Student: The DUF2007 domain-containing protein offers a site that mixes greasy helix surfaces, charged side chains and strand backbone. How can one small chain cover the nonpolar parts while satisfying the polar ones?

The target sequence is: MEDEQLYDLVFPPGTPRTIIRDILNKFDIELIDRSETLSFANMEGDARNLIAARGKKEVMLEVEKYFKDQIQKFINDS

The starting binder, a 93-residue minibinder, is: GPSSVQVVDLEFPELSKDEATIRARTEASAEALRRLEIVKDAEPLPDGKSIRLTLVVKDLKPGERISPNRARKMVLAAGLKKAWRLLREPPPQ

This is the structural model for those sequences.
Amino acid sequence: MEDEQLYDLVFPPGTPRTIIRDILNKFDIELIDRSETLSFANMEGDARNLIAARGKKEVMLEVEKYFKDQIQKFINDS
Amino acid sequence: GPSSVQVVDLEFPELSKDEATIRARTEASAEALRRLEIVKDAEPLPDGKSIRLTLVVKDLKPGERISPNRARKMVLAAGLKKAWRLLREPPPQ
Repeated sequence: MEDEQLYDLVFPPGTPRTIIRDILNKFDIELIDRSETLSFANMEGDARNLIAARGKKEVMLEVEKYFKDQIQKFINDS
Repeated sequence: GPSSVQVVDLEFPELSKDEATIRARTEASAEALRRLEIVKDAEPLPDGKSIRLTLVVKDLKPGERISPNRARKMVLAAGLKKAWRLLREPPPQ
């Protein structure tokens, strides 16, 4: 069984550059420039050309956990 | 509480050096932001990497202006509440 399922984490508009850079440096992922449908803020639509991180499933689960934590800290930091 | 309409310009993260890609990403970001309830408008600026946001902000003091950093936090928080389905399969090519 190959376990090479790739997943994307699409960065919401406004994600700080430093968080994206930290993810790129810390995890085995590829930063991608892609078109995709983004289900952002209950507004279904085509959100082509947004930035995403792409990697293997287990890596991306850790990236998601890290991203949520870092974004929450950013939002809460005064 | 009273609402205030605030205009603030934000530079959005661009990791590409290609001008057409940067502009397309800024336009896509503006479209996504316009869908948020607190965003009355989002207009890409001529520099190709900034977006002028018109935001509804509650509980500002008289004469107070929203900072760009606070505006970024507001739109991120609003987006996270409604669009937090991070992991996705790549789209079909």

Tutor: We can follow mutations through models of the complex. Structures and binding effects alike are computed rather than measured, and may be mistaken.

Student: Binder L87, in the tail, lies against target Y7, L9, M60 and E64. What is L87V predicted to do to binding?

Tutor: It enhances binding and becomes the current lead. The pose shifts: V87 takes over from R88 in pairing backbones with target D8, while binder L86 settles against target M60 and L61. The tail seems to slip into a better-fitting register.

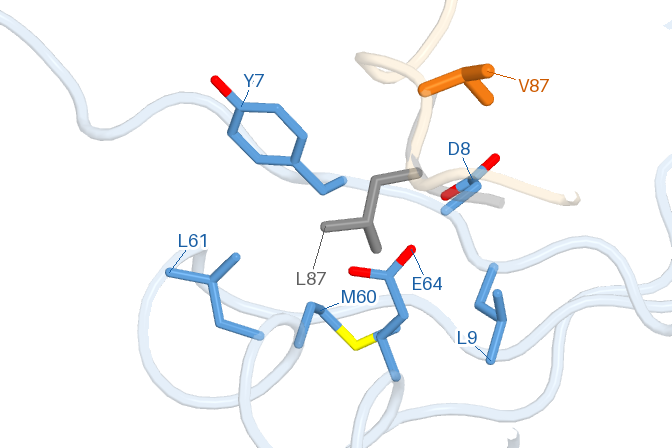
Binder L87V near target Y7, D8, L9 and M60, with the old side chain gray, the new one orange and target residues blue. In every panel, a dashed line is a polar contact in that particular model; the description keeps to bonds found in a majority of the models.

Student: Binder E89 pairs backbones with target L6 and makes a salt bridge to target R54. What is the expected outcome of E89I?

Tutor: Greatly diminished binding, probably, with no reliable pose. Isoleucine cannot form that salt bridge, which may matter to this version of the tail.

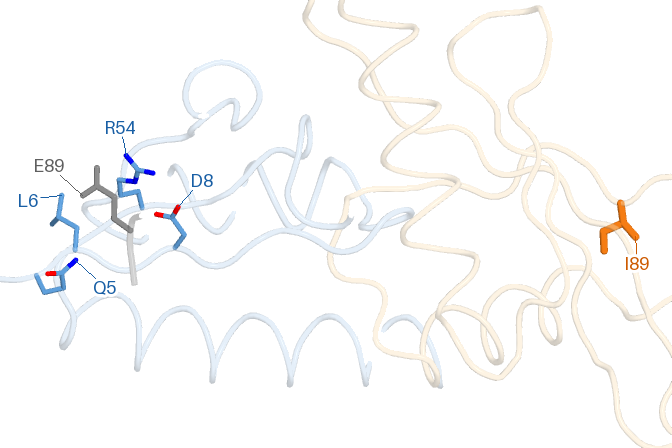
Binder E89I beside target Q5, L6, D8 and R54.

Student: Binder A28 touches target N49 and L50, L33 touches P13, and R85 grazes D8 and E64. What does A28K/L33V/R85Y do to the interaction?

Tutor: It loosens it severely in the prediction, leaving the binder's placement uncertain. Lysine may crowd a spot that fits alanine, but any of the mutations could be responsible.

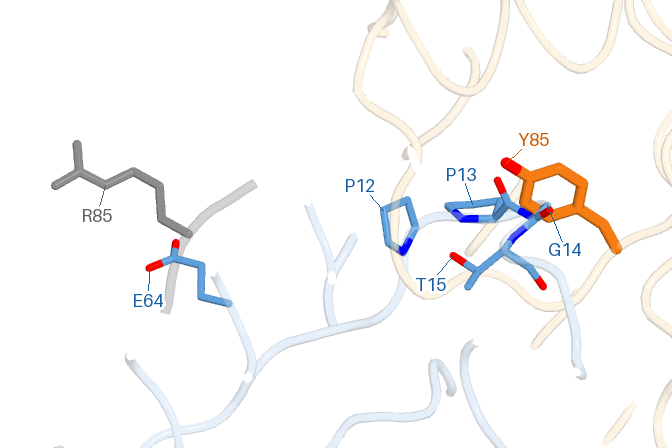
Binder R85Y with target P12, P13 and E64.

Student: Binder R72 skims target G14, L80 rests on I71, and R88 contacts Q5 and hydrogen-bonds to Y7. Does binding drop with R72H/L80M/R88K?

Tutor: No, predicted binding climbs, and this is now the current lead. H72 hydrogen-bonds to the backbone of target G14 and meets F74, M80 spreads across F67, K68 and I71, and K88 stays against Q5 and Y7. Fuller coverage of the target helix may help, though no mutation can be credited alone.

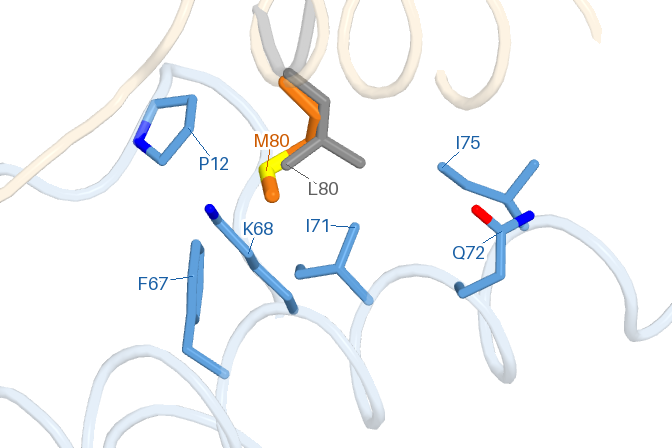
Binder L80M with target F67, K68 and I71.

Student: Binder F12 sits against target G14. Would F12L be a stronger or a weaker candidate?

Tutor: Stronger, the models suggest, so it is kept. L12 meets target P13, while binder P13 gains target T15 and binder W84 gains F11. A smaller side chain may let the loops nestle together.

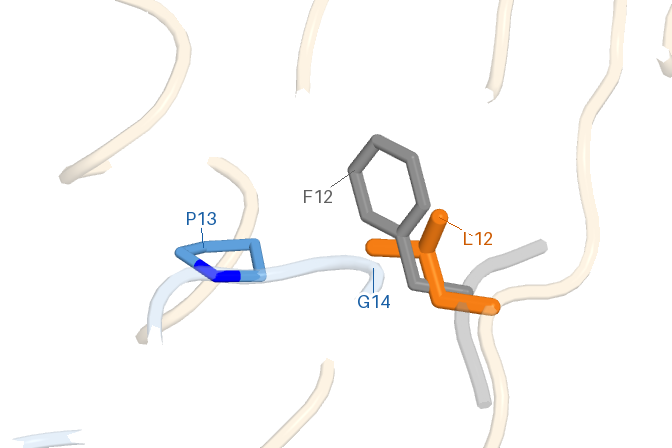
Binder F12L beside target P13 and G14.

Student: Binder R25 forms a salt bridge with target D33 and contacts N49 and I51. A28 touches target N49 and L50, and A77 touches I75. Is R25N/A28E/A77V stronger or weaker?

Tutor: Far weaker, as computed, and no convincing pose emerges. Losing the salt bridge and enlarging the alanines are both plausible causes.

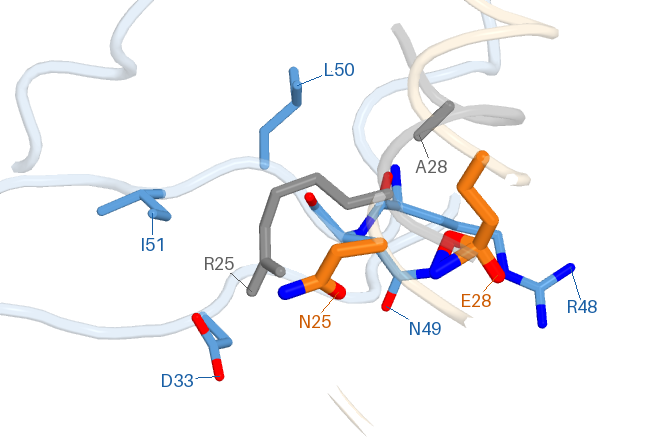
Binder R25N and A28E with target D33, N49, L50 and I51.

Student: Binder N69 has no lasting contact, W84 lies along target V10, F11 and P12, and E89 still engages L6 and R54. What does N69D/W84D/E89I do to binding?

Tutor: It enhances predicted binding and becomes the current lead. D69 stays free and D84 only brushes target E64. I89, however, makes backbone hydrogen bonds to target Q5 and L6 and lies against L6, Y7, D8 and R54, while binder L86 gains Y7.

E89I alone fares badly in the earlier background, so its effect evidently depends on context. Perhaps removing the tryptophan frees the tail to settle, but several other positions also differ.

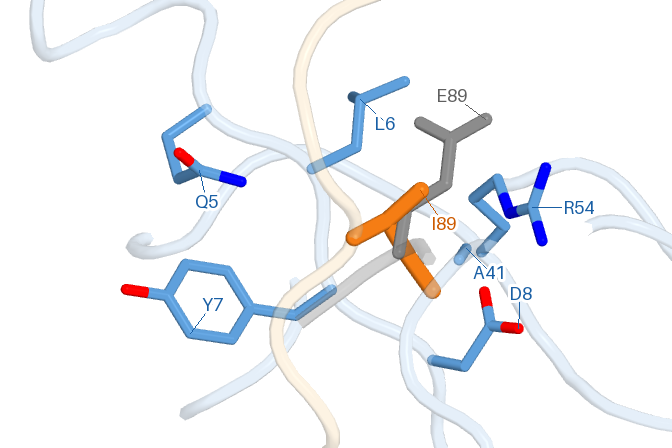
Binder E89I among target Q5, L6, Y7, D8 and R54.

Student: Binder A83, in the tail, has no steady partner. What should we expect from A83S?

Tutor: Probably unchanged binding, so the current lead stands. Serine finds no partner either.

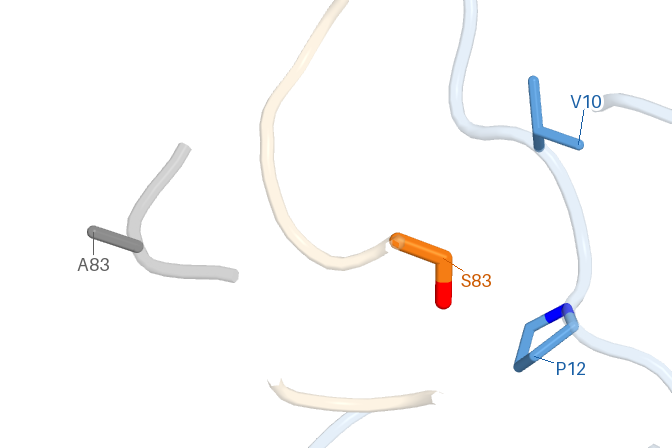
Binder A83S near target V10 and P12.

Student: Binder L12 touches target P13, L76 covers G14, I71, F74 and I75, and L86 covers Y7, L9, M60, L61 and E64. What does L12M/L76K/L86E do to the interaction?

Tutor: It is predicted to loosen it drastically, with no trustworthy pose. Burying charges on largely nonpolar patches is a likely cost, although the mutations are not tested separately.

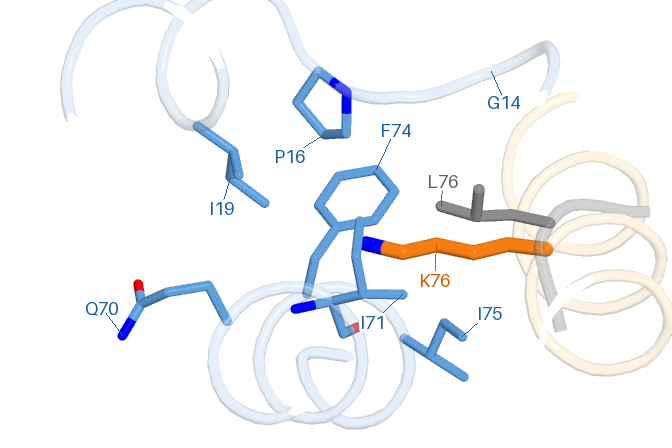
Binder L76K with target G14, I71, F74 and I75.

Student: Binder L76 fills that same patch, A77 grazes target I75, and I89 runs along Q5 to D8 and R54. Does binding drop with L76W/A77M/I89Y?

Tutor: Yes, computed binding drops steeply, and the complex has no dependable arrangement. Every replacement is larger, so crowding is a reasonable guess.

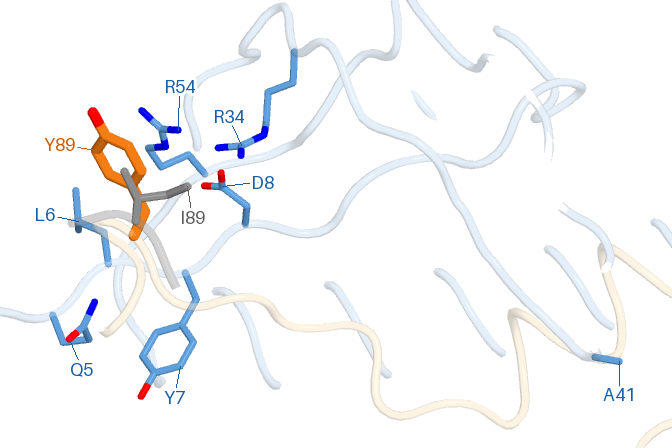
Binder I89Y with target L6, Y7, D8 and R54.

Student: Binder T21 lightly touches target D33 and E36, S29 rests on P13, and R85 grazes D8 and E64. Is T21Y/S29I/R85W a stronger or a weaker candidate?

Tutor: Weaker, it seems from the model. Y21 reaches target R17, L31 and I51, I29 meets L50, and W85 contacts V10 and P12. Yet binder L12, P13 and L15 lose their contacts with target P13, T15 and R17, respectively. The added bulk may displace that binder loop.

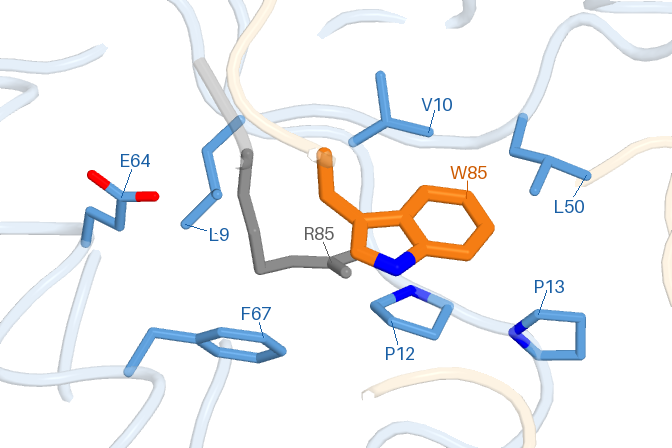
Binder R85W near target V10, P12 and E64.

Student: Binder S3, in the first strand, has no regular target contact. Is S3P stronger or weaker?

Tutor: Neither; it is predicted to be about equal and is not kept. Proline also stays clear of the target.

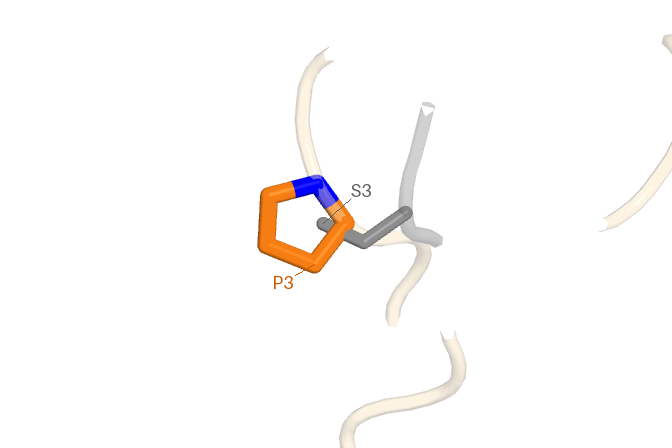
Binder S3P, with no target residue close enough to draw.

Student: Binder L12 touches target P13, L15 touches R17, I20 and I51, and V87 pairs backbones with D8. What does L12V/L15I/V87A do to binding?

Tutor: It impairs modelled binding. A87 preserves the backbone bond, but V12 loses its contact, and I15 trades target I20 and I51 for L31. Leucine's reach and shape may suit this loop better, though V87A could contribute.

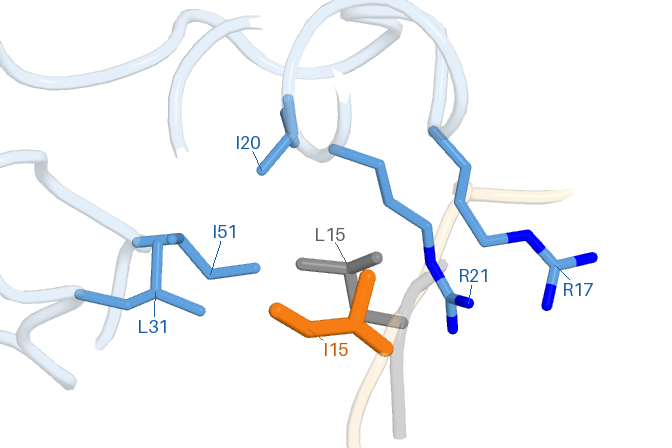
Binder L15I with target R17, I20, L31 and I51.

Student: Binder R70 has no stable contact, L76 sits on target G14, I71, F74 and I75, and P90 brushes Q5. What is the expected outcome of R70M/L76F/P90R?

Tutor: Probably much diminished binding. M70 stays free, and F76 keeps the patch and adds target T15. R90 pairs backbones with target D8 and forms a salt bridge with E36, but approaches the like-charged R34. The pose shifts, and binder L12 and A28 lose their contacts, which may outweigh the gains.

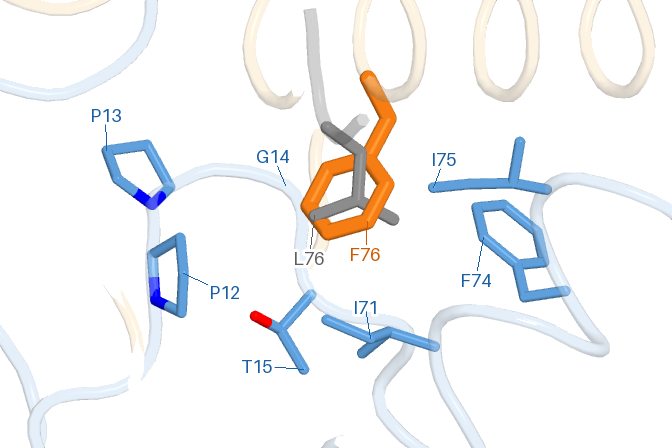
Binder L76F with target G14, T15, I71, F74 and I75.

Student: Binder L15 lies against target R17, I20 and I51, H72 bonds to G14 and touches F74, and R85 grazes D8 and E64. What does L15E/H72D/R85N do to the interaction?

Tutor: It loosens it greatly, by prediction. N85 hydrogen-bonds to target E64, but E15 retains only R17 and D72 scarcely reaches G14. Binder P13 and L76 also lose contacts with that target loop. The carboxylates probably make poor substitutes on these nonpolar surfaces.

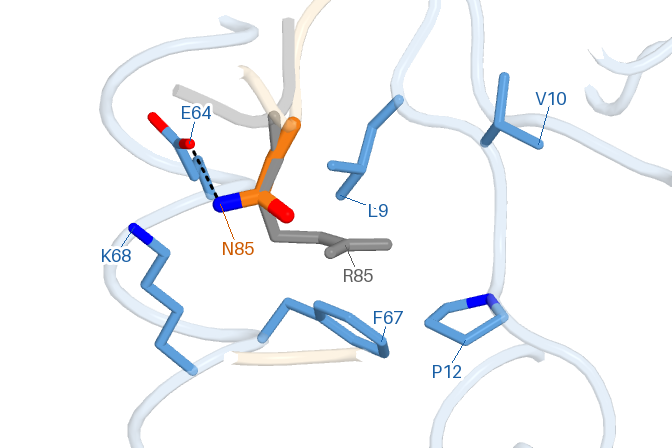
Binder R85N near target E64, F67 and K68.

Student: Binder K81, on the second helix, has no persistent partner. Does binding drop with K81E?

Tutor: No, predicted binding holds steady, and the current lead stays. Glutamate makes no lasting contact either, which likely explains why reversing the charge matters little.

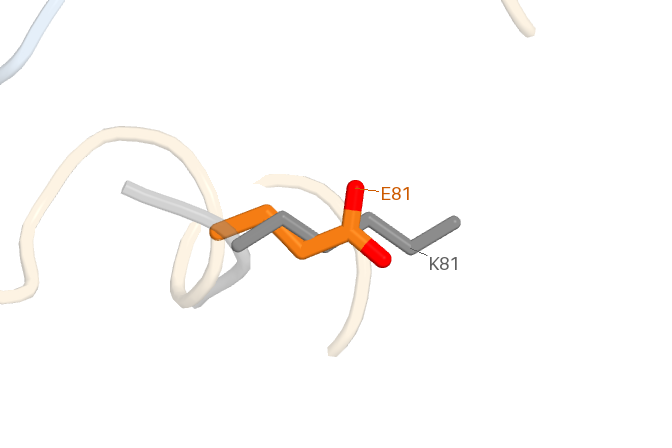
Binder K81E, with no target residue near enough to show.

Student: Which design comes out best overall?

Tutor: The one carrying F12L/N69D/R72H/L80M/W84D/L87V/R88K/E89I. Its predicted binding is far better than the start's, and its interface is modelled with confidence.

Its sequence is: GPSSVQVVDLELPELSKDEATIRARTEASAEALRRLEIVKDAEPLPDGKSIRLTLVVKDLKPGERISPDRAHKMVLAAGMKKADRLVKIPPPQ

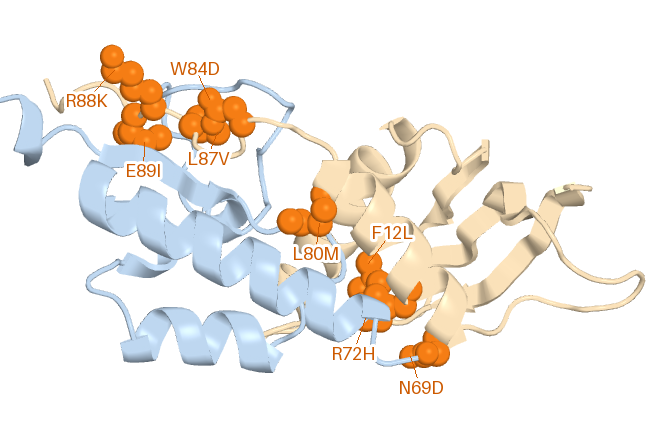
The final complex, with the target pale blue, the binder pale orange and side chains that differ from the start as orange spheres.

Student: So what does this target want from a binder?

Tutor: The predictions favor well-fitted nonpolar side chains supported by backbone hydrogen bonds. In the binder's tail, L86 covers target Y7, L9, M60 and L61, while V87 and I89 pair with the target strand. Isoleucine at 89 is favored only in the later background.

On the binder's second helix, L76 and flexible M80 cover the target surface from F67 to I75, and H72 bonds to G14. Binder L12, P13 and L15 fit along target P13 to I20. On the first helix, R25 supplies a positive charge for target D33, and small A28 sits against N49 and L50.

The predictions disfavor variants with charges at binder 15, 76 or 86, larger residues at 28, 76 or 77, valine at 12, or a replacement for R85, although all of these come only in combinations. Binder positions 3, 81 and 83 tolerate the changes tried but gain nothing. Avoid adding contacts at the expense of those that already seat the binder.